# Changes to a minibinder against a Youngiibacter polyketide cyclase

The target was a polyketide cyclase from Youngiibacter, or possibly one domain of it: MHINKKSLFIKATPEKIYAFARDPLKWGQWYANLSEIKLEKGDGGVGSVIHSMYNLFGMHVPTIVEVTEDLSSPELCRWAGLIKGNITGKQIFTYTARDGGTEVEIELEYTLPAGIIGRIADKLLIEKVKDNDLVHTLENLKVFCEG

The starting design was a minibinder of 73 residues: QSPLERAARRQAEFIRAAIPRGAELEELKLLKGIAAILIRLFAEDEDYEEIVELFKEVLRELEEEIEELEAQQ

In silico complex, binder last:
């Protein structure tokens, strides 16, 4: 099991950022290495089920996300999802009002499929790749929400 | 030598070992993809130039072996 946590300041209100980020049909535009988004159930609220394709080390890994938290307010927004299938885990986004903008934090807990683990000699490489992906994800979100 | 640099060098050794072990064409292609991703990852940081060059050499070795095996088919 691996845990990654990254944050970035975005110069926009929590509710503005969250309105964009919570829409599953937008995820492929900003979440690094994620594509082929399909809504199985719901529209993005709690109980929604979303299918996608995640590209990890050049391997295309089908993923399923079930939304478990979807909270919005002027000072704090929070999203949480359970990741199911070949990758399992939990992802939490927290959008906290700060002076002049929002601190956006991603916390990701996950377990990778054996085929990926068996080809990587050291878990530090996995952690580095995921850290890089989360940083790029936050930077993409910043570009979309500030520009 | 940082822990991440040691991990990268261990990964390069792991990939290289597949050639004398006689890994099949499909496995070599997967390892080539991993090497390419690691080149891009480490190229973002100038402190890892030696690691980038290491994986470029690994990539060349994989490409040579893949070419030889494809020529036999």
């Amino acid at each position: 099991m691996h845990i990654n946590k990254k944050s970035l300041f975005i110069k926009a209100t929590p509710e503005k950022i969250y309105a964009f980020a919570r829409d599953p049909l937008k995820w492929g535009q900003w979440y690094a290495n994620l594509s082929e988004i399909k809504l199985e159930k719901g529209d993005g609220g709690v109980g929604s089920v979303i299918h996608s394709m995640y590209n990890l080390f050049g391997m295309h890994v089908p993923t399923i996300v079930e939304v478990t938290e979807d909270l919005s307010s002027p000072e704090l927004c929070r999203w949480a999802g359970l990741i199911k299938g070949n990758i399992t885990g939990k992802q939490i986004f927290t959008y906290t009002a700060r002076d002049g903008g929002t601190e956006v934090e991603i916390e990701l807990e996950y377990t990778l499929p054996a085929g990926i683990i068996g080809r990587i000699a050291d878990k530090l490489l996995i952690e580095k790749v995921k850290d890089n992906d989360l940083v790029h994800t936050l930077e993409n979100l910043k570009v979309f929400c500030e520009g | 030598q940082s822990p991440l640099e040691r991990a990268a060098r261990r990964q390069a050794e792991f990939i290289r070992a597949a050639i004398p072990r006689g890994a099949e064409l499909e496995e070599l292609k997967l390892l080539k993809g991993i090497a390419a991703i690691l080149i891009r990852l480490f190229a973002e940081d100038e402190d890892y130039e030696e690691i980038v060059e290491l994986f470029k050499e690994v990539l060349r070795e994989l490409e040579e072996e893949i070419e030889e095996l494809e020529a036999q088919q």

All structures and shifts in binding were computed, not measured.

The binder met the target with two helices. On the first, Leu4 and Ala7 lay along the target's Asp122, Leu124, Leu125 and Lys128, Arg10 formed a salt bridge with Asp122, and Gln11 hydrogen-bonded to the backbone of Arg119 and Ala121. The binder's Phe14 and, from the second helix, Leu30 rested on Arg119. Further along, Ile34 and Ile37 met the target's Phe57 loop, while Leu41 and Phe42 covered its helix from Leu125 to Asn132.

## Trial 1: A7V and R10K

After A7V and R10K, the binder likely bound as before. Val7 added contact with the target's Leu124, while Lys10 gave up the Asp122 salt bridge and lay against Ala121. The effects may have been small or may have cancelled. The starting design remained the current lead.

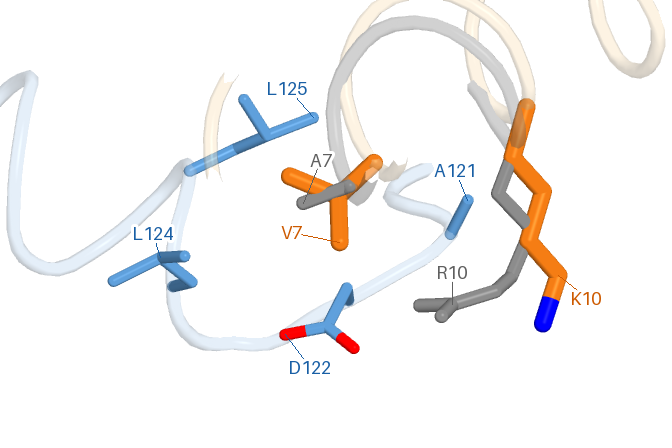
A7V and R10K near target Ala121, Asp122, Leu124 and Leu125, with old side chains gray, new ones orange and target residues blue. Each close-up shows one of several predicted models, with close polar atoms joined by dashes; a bond that most other predictions lack is treated as absent in the text.

## Trial 2: A7P and A8P

With A7P and A8P in place, the binder fell far below the current lead in the predictions. Both alanines had touched the target's Leu125, Ala8 only lightly, and the variant had no reliable placement. Proline lacks the backbone NH that a helix needs, so two in succession probably distorted the first helix.

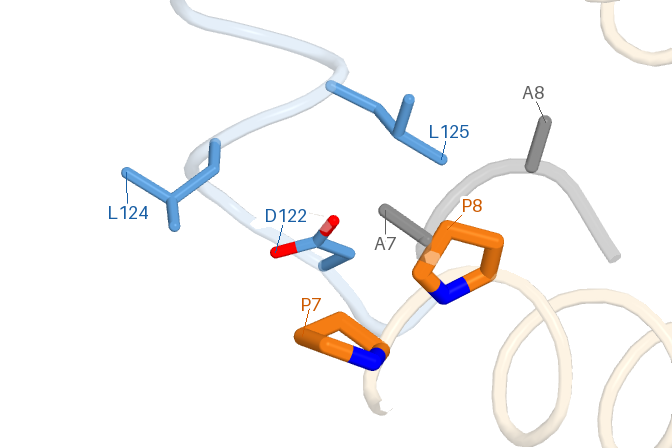
A7P and A8P near target Asp122, Leu124 and Leu125.

## Trial 3: A7F, R10Y and E27G

The sequence containing A7F, R10Y and E27G was predicted to bind far more loosely, and no dependable complex emerged. Phenylalanine may have crowded the space Ala7 occupied against the target's Asp122 and Leu125. However, tyrosine also removed Arg10's charge, and glycine could have loosened the second helix.

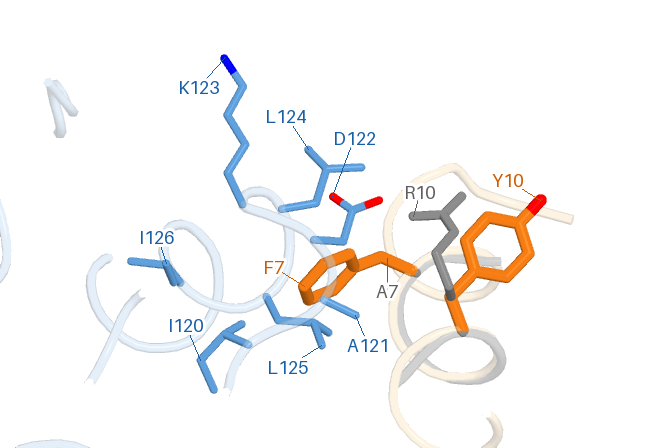
A7F and R10Y laid onto the earlier pose, with target Ile120 through Ile126.

## Trial 4: A7E and E27D

Within the binder, A7E and E27D sharply decreased predicted affinity and left its position uncertain. Glu7 would have brought a larger, negative side chain beside the target's Asp122, inviting repulsion. Glu27 had only grazed Arg119, making position 7 the likelier cause.

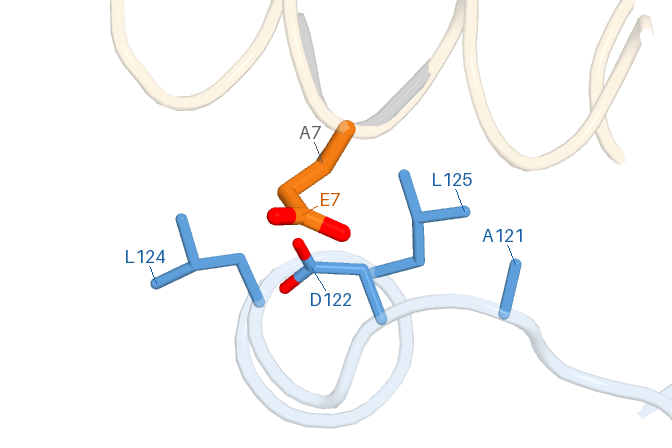
A7E laid onto the earlier pose, near target Ala121, Asp122, Leu124 and Leu125.

## Trial 5: L4I, F14L and L30D

The L4I, F14L and L30D variant was flagged as probably tighter, and became the current lead. Ile4 added the target's Leu125 to its contacts, and Leu14 sat on Ala121 where Phe14 had met Arg119. Asp30 kept Leu30's contact with Arg119, added a salt bridge to it and reached Met59. The binder's Glu27 also settled against Arg119. An acid plausibly suited this arginine better than leucine had, though the trial did not separate the changes.

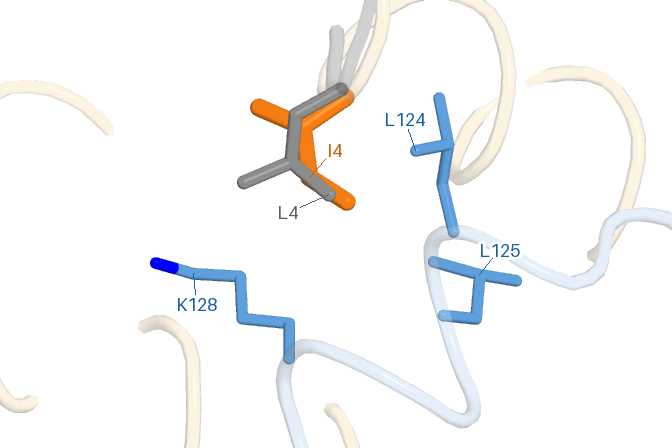
L4I near target Leu124, Leu125 and Lys128.

## Trial 6: L14Q, E27D and E44Q

In silico, the affinity of the L14Q, E27D and E44Q variant declined steeply relative to the current lead. Polar Gln14 lost steady contact with the target, and the binder's Gln11 lost its hold on Ala121. Glu44 had hydrogen-bonded to the target's Asn132 and His136, whereas Gln44 kept only Asn132. Asp27 gained a salt bridge with Arg119, which apparently could not compensate.

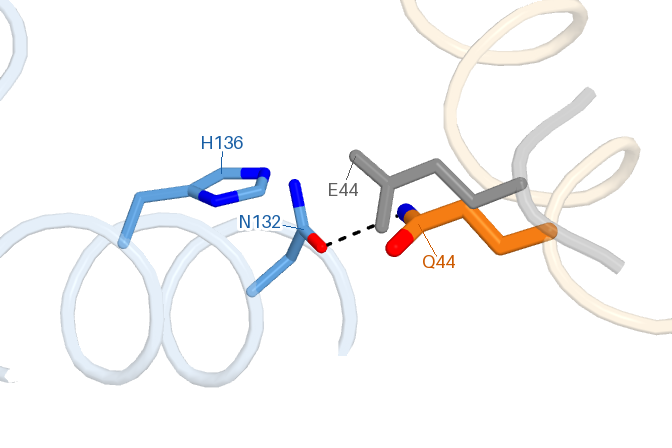
E44Q near target Asn132 and His136.

## Trial 7: D30G and E44N

After D30G and E44N, the binder likely bound much more loosely. Gly30 lost the salt bridge and scarcely reached the target's Arg119, while the shorter Asn44 held neither Asn132 nor His136. Polar anchors at both ends of the second helix's binding face disappeared together, so their shares of the loss were unclear.

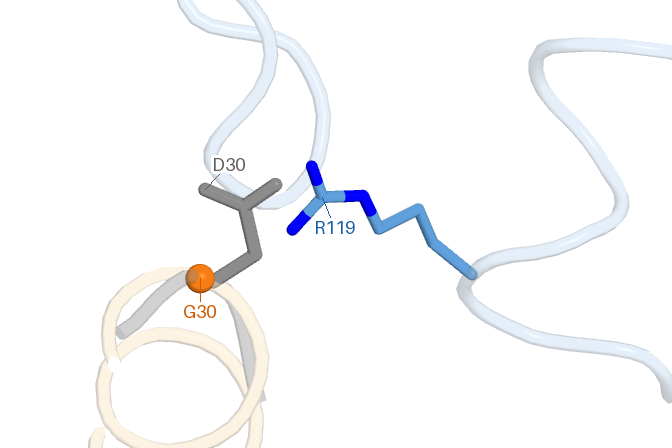
D30G near target Arg119, with the old binder laid onto the new pose.

## Trial 8: G33H

With G33H in place, the binder was predicted to underperform the current lead. Gly33 had brushed the target's Phe57 and Gly58. His33 pressed on Gly58, but the binder's Asp30 lost Met59 and its Leu38 lost Leu125. The added bulk may have nudged the helix away from those contacts.

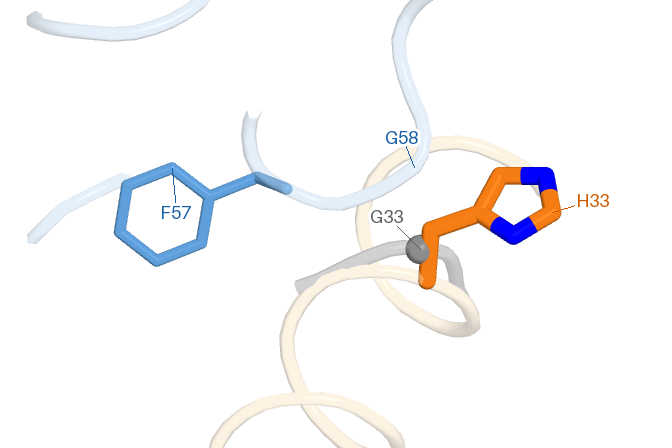
G33H near target Phe57 and Gly58.

## Trial 9: R10K, Q11D and E27A

The sequence containing R10K, Q11D and E27A bound far more loosely in the model, with no trustworthy pose. Lys10 had been tolerated in trial 1, which cast suspicion on the other changes. Aspartate is shorter than Gln11 and lacks its amide donor, so it probably could not preserve the bonds to the target's Arg119 and Ala121 backbone. Ala27 also removed an acid beside Arg119.

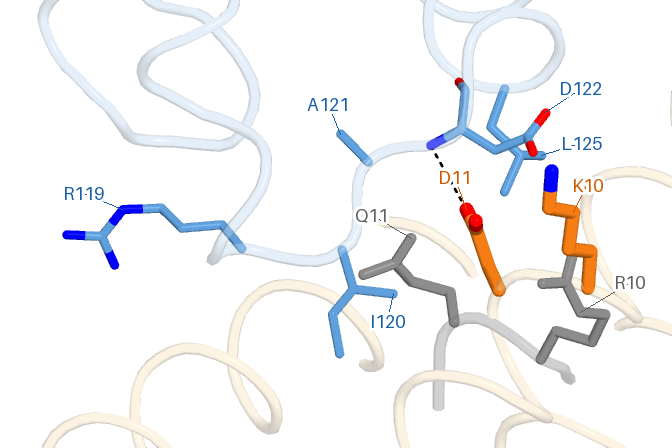
Q11D and R10K near target Arg119 through Asp122 and Leu125.

## Trial 10: I4L

The I4L change did not appreciably alter predicted affinity, and Ile4 was kept. Leu4 retained the target's Leu124 and Lys128 but lost Leu125, and the binder's Phe42 lost Lys128. This reversal suggested that the gain in trial 5 came mainly from F14L, L30D or both.

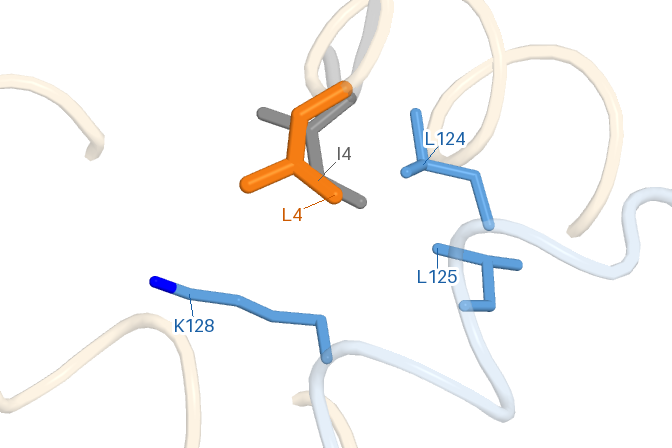
I4L near target Leu124, Leu125 and Lys128.

## Trial 11: L31F and L41I

The L31F and L41I variant was flagged as probably tighter than the current lead, and replaced it. Phe31 lay on the target's Arg119 as Leu31 had, and Ile41 kept Lys128, Val129 and Asn132. An aromatic ring can interact favorably with arginine, but the unchanged partners did not explain the gain or show which change produced it.

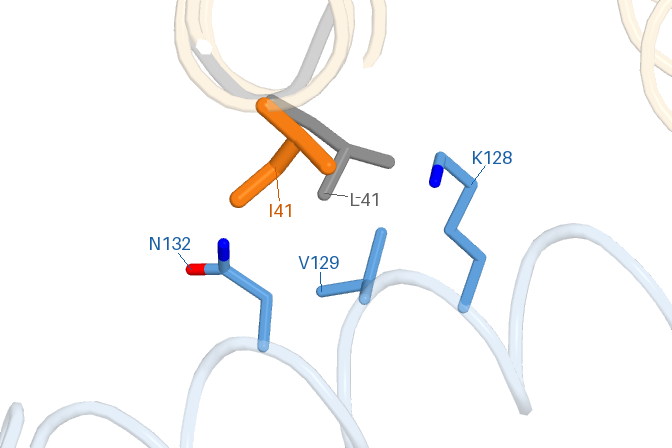
L41I near target Lys128, Val129 and Asn132.

## Trial 12: I37M

In silico, the I37M variant's affinity was on par with the current lead. The longer, flexible methionine kept the target's Phe57 and Val129 and also reached Leu56. That extra nonpolar contact brought no evident benefit, and Ile37 stayed.

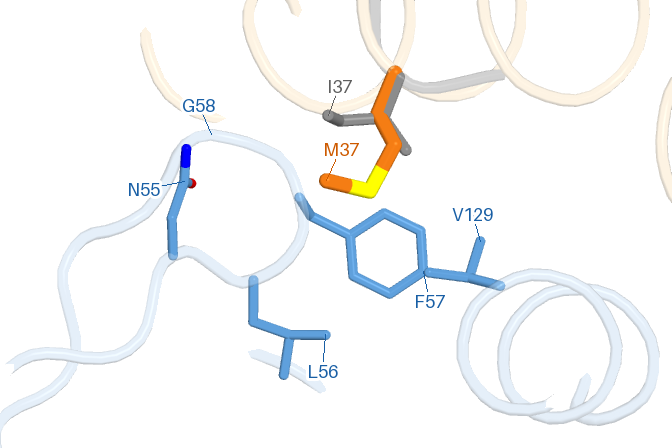
I37M near target Asn55 through Gly58 and Val129.

## Trial 13: E27W

After E27W, the binder likely bound about as before. Trp27 spread over the target's Gly118 as well as Arg119, and a backbone hydrogen bond appeared between the binder's Ile34 and the target's Phe57. A negative charge at position 27 thus seemed dispensable, though the change was not carried forward.

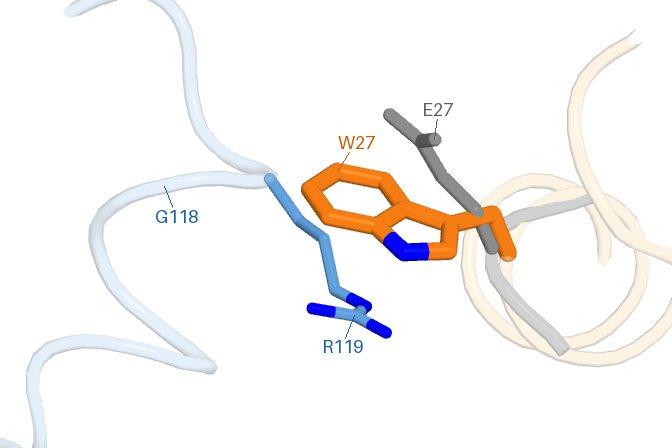
E27W near target Gly118 and Arg119.

## Trial 14: P3N, Q11R and E44F

With P3N, Q11R and E44F in place, the binder was predicted to fall well short of the current lead and could not be placed reliably. Pro3 had only skimmed the target's Leu124, so the other changes seemed likelier causes. Arginine may have been too long for Gln11's niche by Ile120 and Ala121, and phenylalanine could not reproduce Glu44's hydrogen bonds.

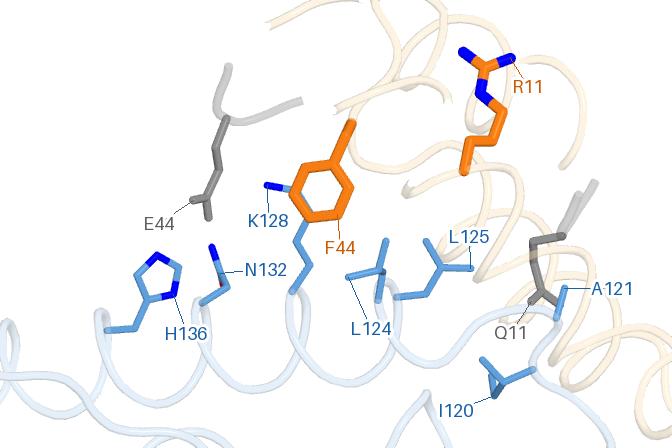
Q11R and E44F laid onto the earlier pose, near target Ile120, Ala121, Leu125, Asn132 and His136.

## Trial 15: A7Y, L14Y and G33K

The sequence containing A7Y, L14Y and G33K was expected to bind much more loosely, and its binding mode was unresolved. Each change enlarged a side chain facing the target: Ala7 by Asp122 and Leu125, Leu14 by Ala121, and Gly33 by the Phe57 loop. Crowding was plausible at any of them.

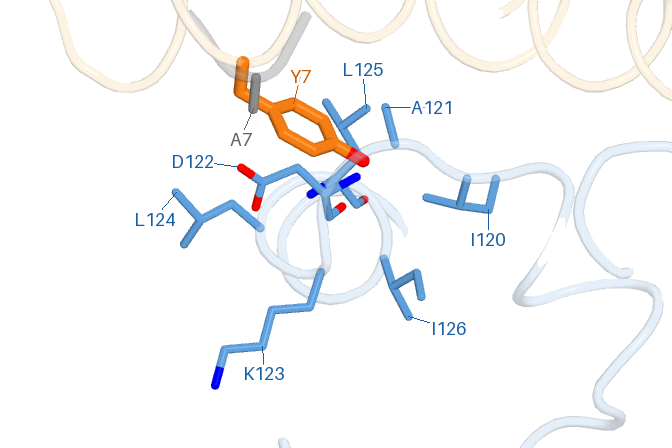
A7Y laid onto the earlier pose, with target Ile120 through Ile126.

## Trial 16: L14F, D30N and E44A

Together, L14F, D30N and E44A decreased predicted affinity. Phe14 touched the target's Arg119 and Ala121, but the binder's Gln11 and Glu27 lost packing on Ala121 and Arg119, respectively. Neutral Asn30 lost the salt bridge and Met59, and Ala44 made no lasting contact. The decline was milder than in trials 6 and 7, suggesting that losing Glu44's bonds did not alone explain those larger drops.

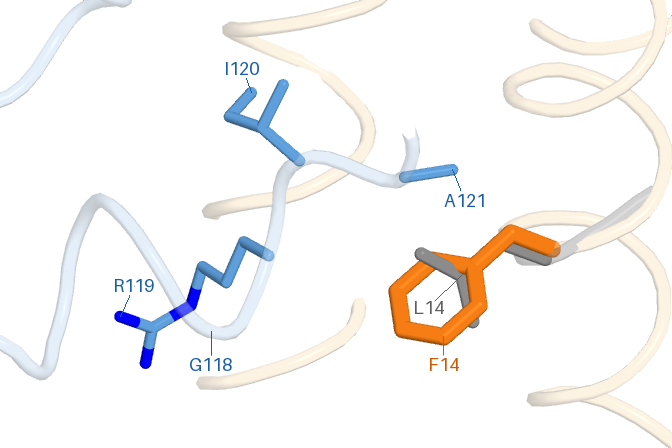
L14F near target Gly118 through Ala121.

## Trial 17: I37T

The I37T variant was flagged as probably tighter, and became the current lead. Threonine, branched like isoleucine but smaller and more polar, kept the target's Phe57 and Val129. The backbone hydrogen bond between the binder's Ile34 and Phe57 appeared again, perhaps because the loop could approach more closely. That bond had brought no gain in trial 13, so it was at most a partial explanation.

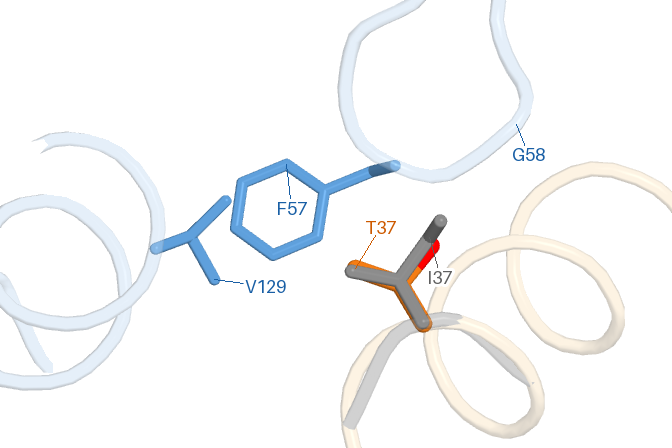
I37T near target Phe57, Gly58 and Val129.

## The resulting design

The best design overall carried L4I, F14L, L30D, L31F, I37T and L41I. It had a confidently modelled interface and was predicted to bind far better than the start.

Its sequence was: QSPIERAARRQAELIRAAIPRGAELEELKDFKGIAATLIRIFAEDEDYEEIVELFKEVLRELEEEIEELEAQQ

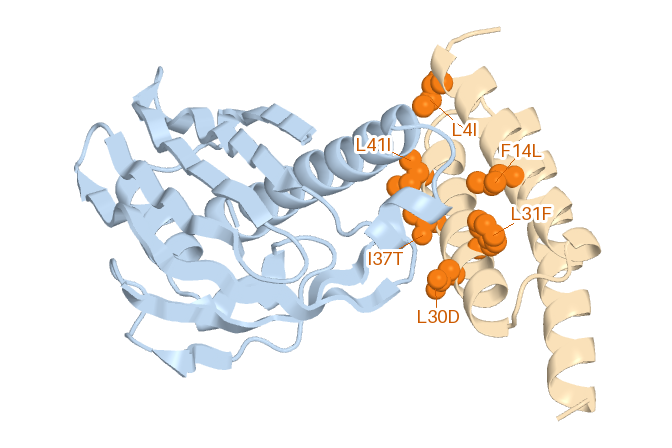
The final complex, with the target pale blue, the binder pale orange and side chains that differ from the start as orange spheres.

## What this target wants from a binder

Along the target's Arg119 to Asp122 stretch, the predictions favored a small residue at binder position 7, glutamine at 11 for backbone hydrogen bonds, leucine at 14 and aspartate at 30 to pair with Arg119. Arg10 paired with Asp122, though lysine was tolerated alongside Val7. Position 27 accepted glutamate or tryptophan.

Against the target's helix, they favored nonpolar side chains: isoleucine or leucine at binder position 4, plus Leu38, Ile41 and Phe42, with Glu44 reaching Asn132 and His136. Ile41 was supported only jointly with Phe31, which rested on Arg119. At the target's Phe57 loop, the preferred binder residues were Gly33 and the compact Thr37, alongside the unchanged Ile34.

The predictions argued against bulk at position 33, prolines within the first helix, large or acidic residues at 7, and replacing Gln11, Asp30 or Glu44. Only the first of these rested on an isolated change; the rest were inferred from changes made together.